Designing a minibinder against UPF0246 protein F3D3_2818

A phenylalanine projects from a target helix at the heart of this site, with leucine and methionine nearby and charged and polar residues around them. The target is the Fusibacter UPF0246 protein F3D3_2818, or possibly one domain of it. All structures and binding effects here are computed, not measured.

Target: MKIIMSPSKTQRTPSSESPLCYSPEKHITYFSPEQDTLTNQVISTLLLEDFSRIYKDKSDYYETHYKNFNKHERLPAIHSYTGLVFKQLELQNYNKADFNYIDQHLIILSALYGMTSPFDPIKPYRLDFQMKIKNLNLYTHWHDYIQALFKENEIIIDLASNEFSKMVTLPKITIHFREDTQGKLINKATFAKMARGKMIHLMTKERIKTVKALKSVTFDGYAFNASISDSNNLYYVRSTNL

Starting binder: QALEEDDDDDADDEEQIEKLMQEFQEAFPDGSLAARLGRRFRRARASDDDGDFQAFLKDLQRLLDLYLAEERRRRRRR

Folding the sequences together gives this model.
Amino acid sequence: MKIIMSPSKTQRTPSSESPLCYSPEKHITYFSPEQDTLTNQVISTLLLEDFSRIYKDKSDYYETHYKNFNKHERLPAIHSYTGLVFKQLELQNYNKADFNYIDQHLIILSALYGMTSPFDPIKPYRLDFQMKIKNLNLYTHWHDYIQALFKENEIIIDLASNEFSKMVTLPKITIHFREDTQGKLINKATFAKMARGKMIHLMTKERIKTVKALKSVTFDGYAFNASISDSNNLYYVRSTNL
Amino acid sequence: QALEEDDDDDADDEEQIEKLMQEFQEAFPDGSLAARLGRRFRRARASDDDGDFQAFLKDLQRLLDLYLAEERRRRRRR
Repeated sequence: MKIIMSPSKTQRTPSSESPLCYSPEKHITYFSPEQDTLTNQVISTLLLEDFSRIYKDKSDYYETHYKNFNKHERLPAIHSYTGLVFKQLELQNYNKADFNYIDQHLIILSALYGMTSPFDPIKPYRLDFQMKIKNLNLYTHWHDYIQALFKENEIIIDLASNEFSKMVTLPKITIHFREDTQGKLINKATFAKMARGKMIHLMTKERIKTVKALKSVTFDGYAFNASISDSNNLYYVRSTNL
Repeated sequence: QALEEDDDDDADDEEQIEKLMQEFQEAFPDGSLAARLGRRFRRARASDDDGDFQAFLKDLQRLLDLYLAEERRRRRRR
């Protein structure tokens, strides 16, 4: 079983004042010479762009950043991203067994790195699959490489946003979160992102390894709703009584 | 009404949080509540303290509950 998740647009930069981040001596890695080639092609093509068009008021910062990309320090991916989904994980409360679970099961997708494990060392960047780069389609660039990294018949739990979910075209089980507003089911992105992160956290603490066990997870008023779900789409619904 | 519509799943976190806070501002005309949420959000962004962010999230969830209760009152008056 693998759990796919989106990266965040915000990342922590390495510094000498940062707390020590747990990283195991041995961990799963999706980095390879082929991945390095694909990543370097993205950076080289990006450096040919007009940074004002892409990054607007931050164009000088990112142009300098990518020109000096080889000089930047790295953090494990799980400790680098600071977005709303990652803030739900409560990593400060994780023991070795918890970190082993996320190493074995969690995948963080990236428009720059393709596919990362939680402990793959990454540099800061700002890039999404939807970003228009001249002469480069990021979906086409990464698609076949990413599909080939999954084992045959892998169970894939999709807790990624739509943009990143599209990169995985293998059979997968997508998790949906809905607010029940007086009988109407509404997606509110802020609450869905909180729920995705909280579900990854609970799957970690409870060592969930089966779809059956996943259907029994409840939190913050969310519960699995079998009547609107199917084998590939699991809906968790929260009523207004929260 | 805006809280009854689907959001863009791929929108930036901060944009979606700000959109949700604006929806609450419109639903609750007391501007002090939006100002308090804005201060908590800015503090949580500037801080490595997960406690500040969790406090902001609890306030945001509480506001959703208040919004839905107010919408029930408006619908009964019609």

The binder rests its first and third helices around the target's F191 and L84, trailing an acidic N-terminal loop alongside. Mutations are always in the binder, and the residues they contact belong to the target. The baseline is the best design so far.

Variant 1. L57->F alters a third-helix leucine that lies against Q88 and M194. According to the structural model, it greatly increases binding, and this becomes the baseline. The ring keeps both partners and adds L84 and K87, probably filling a largely nonpolar space that leucine only partly occupies.

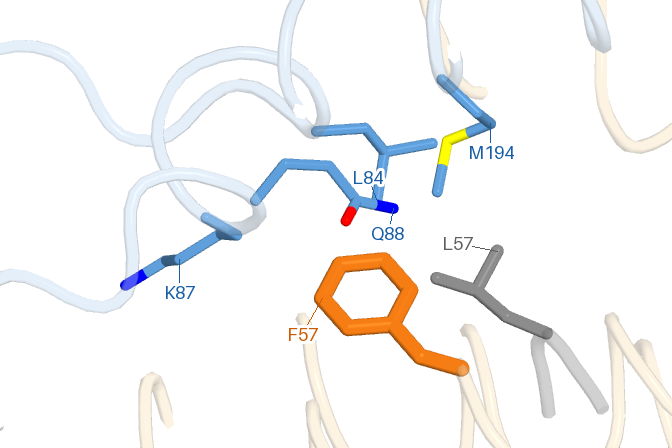
L57->F beside the target's L84, K87, Q88 and M194, with the old side chain gray, the new one orange and target residues blue. Only one of the repeated predictions is pictured each time, with dashes for its possible hydrogen bonds; the text counts only contacts that most of the models share.

Variant 2. A11->V, R45->Y, R72->I and R75->E come together. A11 and R45 hydrogen-bond to K193 and T82 respectively, R72 contacts N241 and L242, and R75 meets T181. Predicted affinity declines. V11 and Y45 only graze the target, I72 lies against T181 and Q182, and E75 has no lasting partner. Lost hydrogen bonds may be responsible, but no single mutation can be blamed.

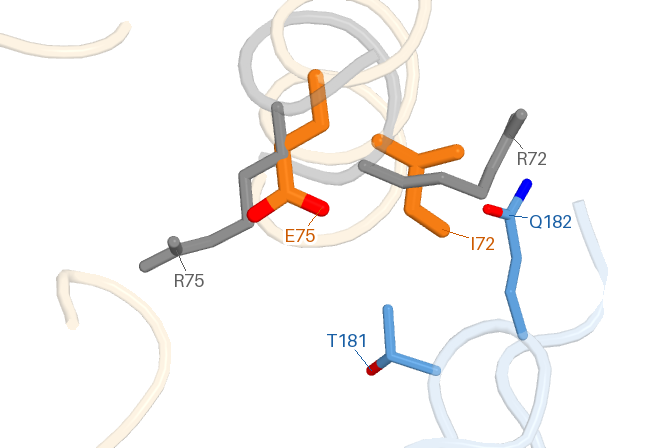
R72->I and R75->E near the target's T181 and Q182, with the old binder superposed on the new pose.

Variant 3. A2->Q and F53->W change a loop alanine paired with the L185 backbone and a third-helix ring touching L84 and K87. The variant looks like a worse binder than the baseline in the model. Q2 disengages and W53 retains only K87, so either loss could matter.

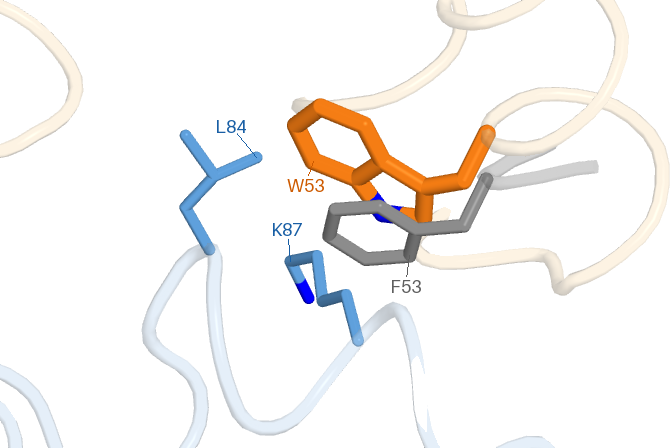
F53->W beside the target's L84 and K87.

Variant 4. D10->N accompanies F53->W. The loop aspartate hydrogen-bonds to S161 and the E163 backbone and touches N162, though it lies near E163's like charge. Computed binding trails the baseline. N10 trades S161 for Q130, and W53 again leaves L84. Any benefit from removing the charge apparently fails to cover these changes.

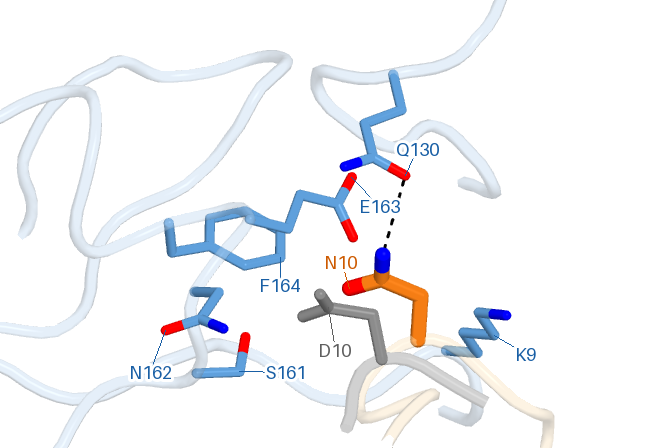
D10->N among the target's K9, Q130 and S161 to F164.

Variant 5. D10->G, on its own, removes the side chain that meets S161, N162 and E163. The model predicts decreased binding. Only the backbone hydrogen bond to the target's K9 survives, and the binder's D7 releases A189, suggesting that the aspartate helps anchor this arrangement of the loop.

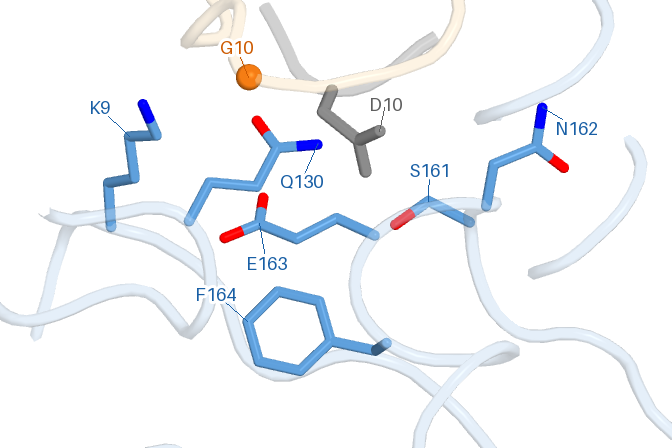
D10->G with the target's K9, Q130 and S161 to F164.

Variant 6. A2->T, D6->M, D12->H and R75->K are combined. A2 and D6 pair with the backbone at L185 and N187, D6 also salt-bridges K188, D12 touches the target's K9, and R75 meets T181. Predicted affinity falls sharply. The pose shifts, T2 and M6 detach, H12 brushes R126, and K75 remains near the positive K184. Losing several loop attachments at once is a plausible cause.

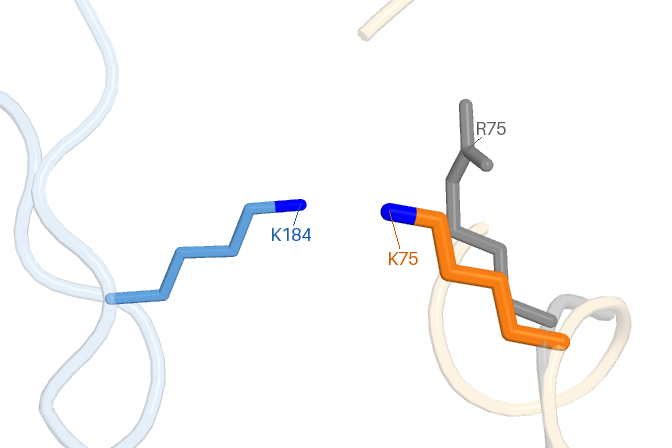
R75->K near the target's K184, with the old binder superposed on the new pose.

Variant 7. D10->Y and F53->W put larger rings where the binder meets S161 to E163 and L84 and K87. The modelled variant looks like a poorer binder. Y10 spreads over the target's S6 to K9, D128, S161 and F164, but loses the aspartate's hydrogen bonds. W53 keeps L84 this time, so losing that contact cannot explain every tryptophan result.

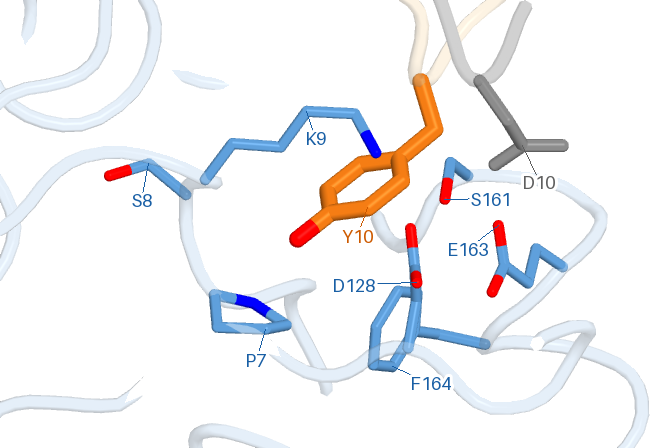
D10->Y among the target's P7, S8, K9, D128, S161, E163 and F164.

Variant 8. L3->E, D10->G, Q61->Y and R76->A come together. L3 touches L185, D10 holds S161 to E163, R76 meets Q182, and Q61, in the third helix, scarcely reaches D220 and R238. Predicted binding surpasses the baseline, and all four are carried forward. In a shifted pose, Y61 nestles against F191, M194, D220, Y222 and R238. E3 pairs with the N187 backbone, while G10 and A76 make little or no contact. Since D10->G alone was unfavorable, the tyrosine is an attractive explanation, though it is not isolated here.

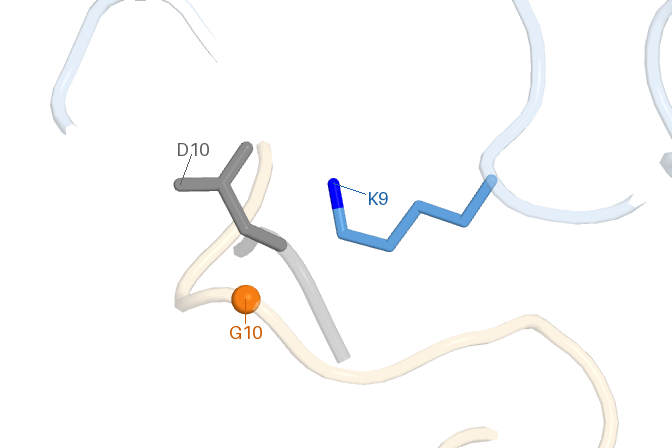
D10->G near the target's K9, with the old binder superposed on the new pose.

Variant 9. E3->D and E4->D shorten two loop acids, the first backbone-bonded to N187 and the second just brushing it. According to the model, binding is essentially unaffected, and the baseline stays. D3 gains a salt bridge to R178 while the binder's E5 releases N187 and K188, perhaps an even exchange.

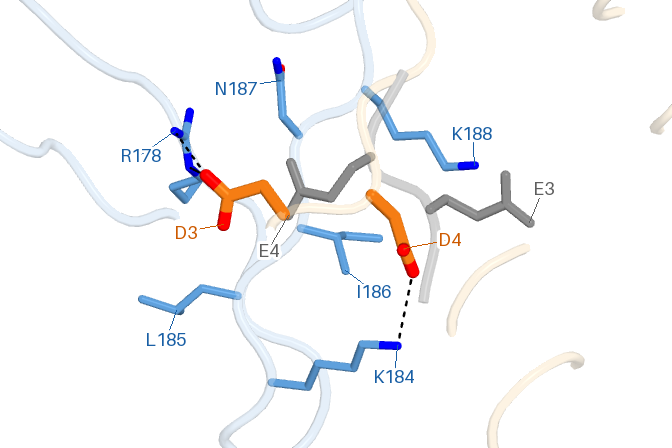
E3->D and E4->D beside the target's R178 and K184 to K188.

Variant 10. A2->E, D50->E, F57->L and E71->I are combined. A2 and E71 have no lasting partners, D50 meets E90 and Q92, and F57 spans L84, K87, Q88 and M194. Computed affinity declines. L57 only skims Q88 and M194, and E50 still bonds to Q92 but sits near the negative E90. E2 and I71 add little contact. Removing the ring probably contributes, given variant 1.

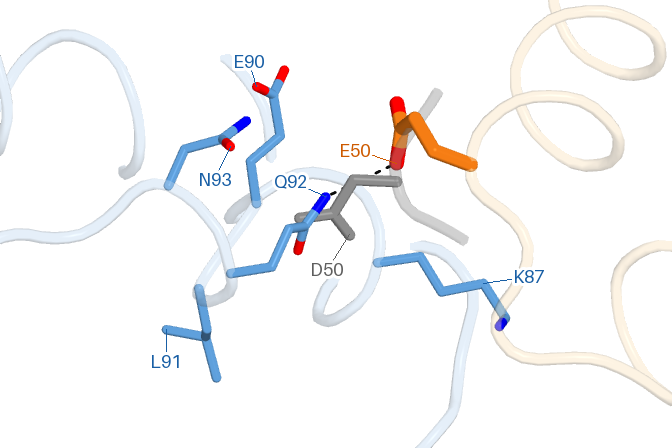
D50->E among the target's K87 and E90 to N93.

Variant 11. E3->V and I17->F change the loop residue paired with N187 and a first-helix isoleucine resting on L84. The prediction makes this look like a worse binder than the baseline. V3 loses the backbone pairing and F17 finds no stable partner, hinting that the ring suits this spot less well than isoleucine.

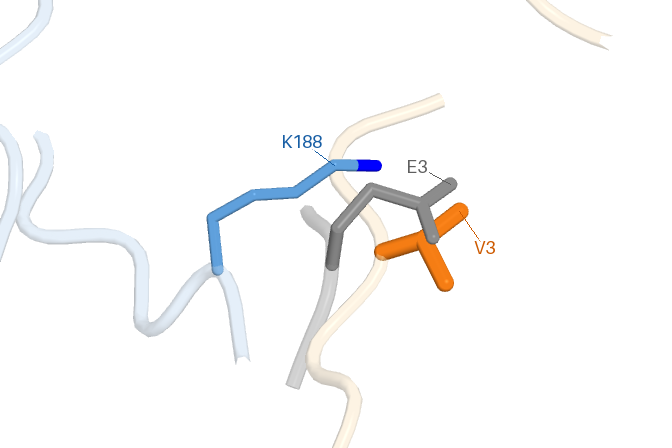
E3->V near the target's K188.

Variant 12. E5->V and F28->L alter two loop residues. E5 bonds to the backbone of N187 and A189 and salt-bridges K188, whereas F28 has no steady partner. Modelled binding exceeds that of the baseline, and both are kept. V5 merely grazes N187 and L28 stays clear, so their own contacts do not explain the gain. Elsewhere, the binder's F24 reaches F191 and its D65 hydrogen-bonds to T240, which may reflect better seating of the helices.

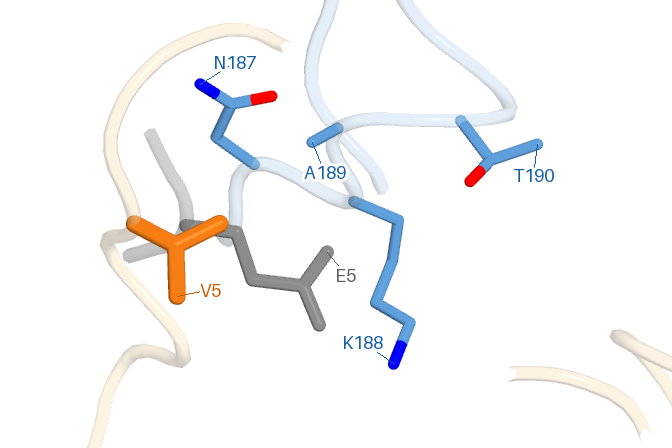
E5->V beside the target's N187 to T190.

Variant 13. E23->A and D65->E affect the first and third helices. E23 salt-bridges K188, while D65 salt-bridges R238, bonds to T240 and touches L242. The structural model predicts reduced binding. Neither replacement holds a contact, and the pose moves. These acids probably help position the helices, although their shares cannot be separated.

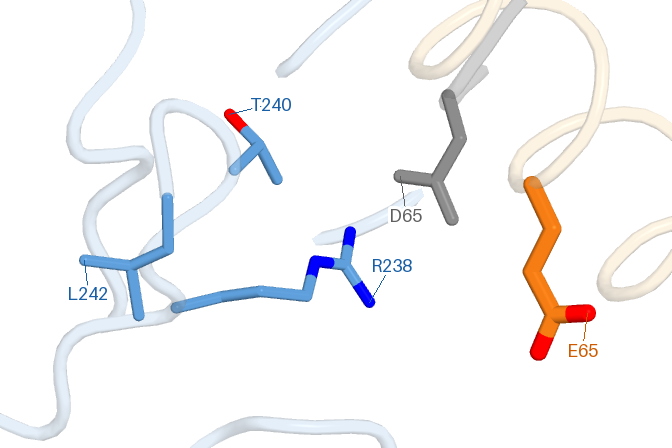
D65->E near the target's R238, T240 and L242.

Variant 14. Y61->V removes the ring lying against F191, M194, D220, Y222 and R238. Predicted affinity drops. Valine barely reaches F191 and R238, and the binder's D65 loses T240. This single change supports a role for the tyrosine in variant 8, with the ring apparently spanning a space that valine and glutamine fill poorly.

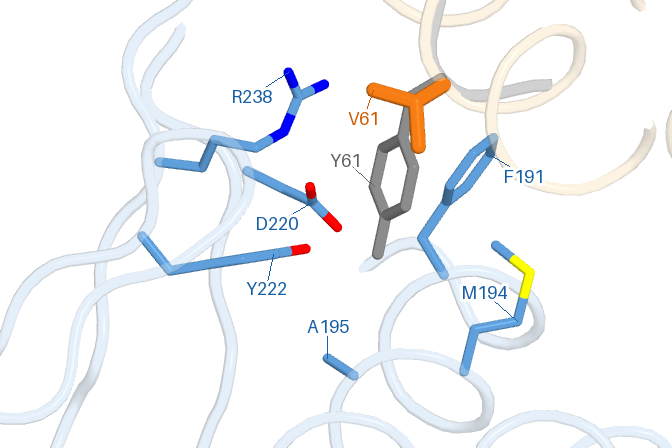
Y61->V among the target's F191, M194, A195, D220, Y222 and R238.

Variant 15. A11->L and K58->A change a loop residue that brushes the target's K9 and a third-helix lysine without a steady partner. In the model the variant looks neither better nor worse, so the baseline stands. Their contacts are much the same afterwards, as one might expect of peripheral positions.

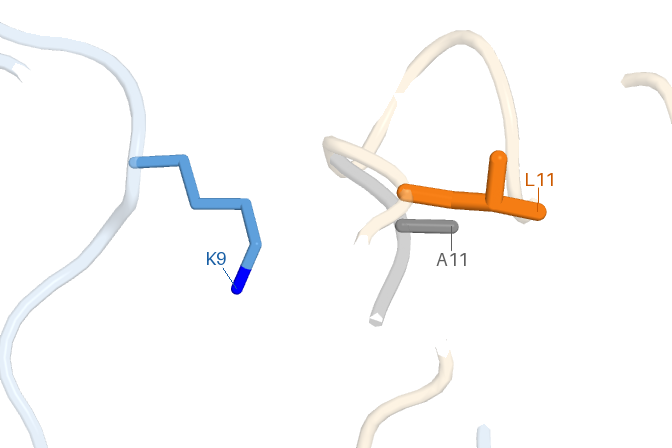
A11->L near the target's K9.

The best design is variant 12, carrying L3->E, E5->V, D10->G, F28->L, L57->F, Q61->Y and R76->A. It is predicted to bind far better than the start, with a confidently modelled interface.

Final binder: QAEEVDDDDGADDEEQIEKLMQEFQEALPDGSLAARLGRRFRRARASDDDGDFQAFFKDLYRLLDLYLAEERRRRARR

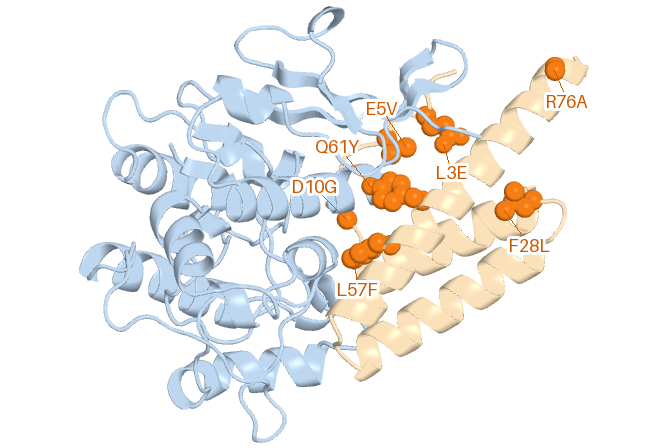
The final complex, with the target pale blue, the binder pale orange and side chains that differ from the start as orange spheres.

Above all, the predictions favor aromatic rings at two binder positions: F57 over the target's L84, K87, Q88 and M194, and Y61 between its F191, M194, Y222 and R238. The binder's I17, L20, F24, F53, L60 and L64 complete the nonpolar face. Around it, binder acids meet target bases, D13 with K193, E23 with K188, D48 with R12 and K87, and D65 with R238, though these pairs were not tested singly.

The predictions argue against shrinking 57 or 61. Larger rings at 17 and 53 and a longer acid at 65 also fare poorly, but were only tried alongside other mutations. The acidic loop depends on context: it tolerates some substitutions, yet stripping several of its attachments at once appears best avoided.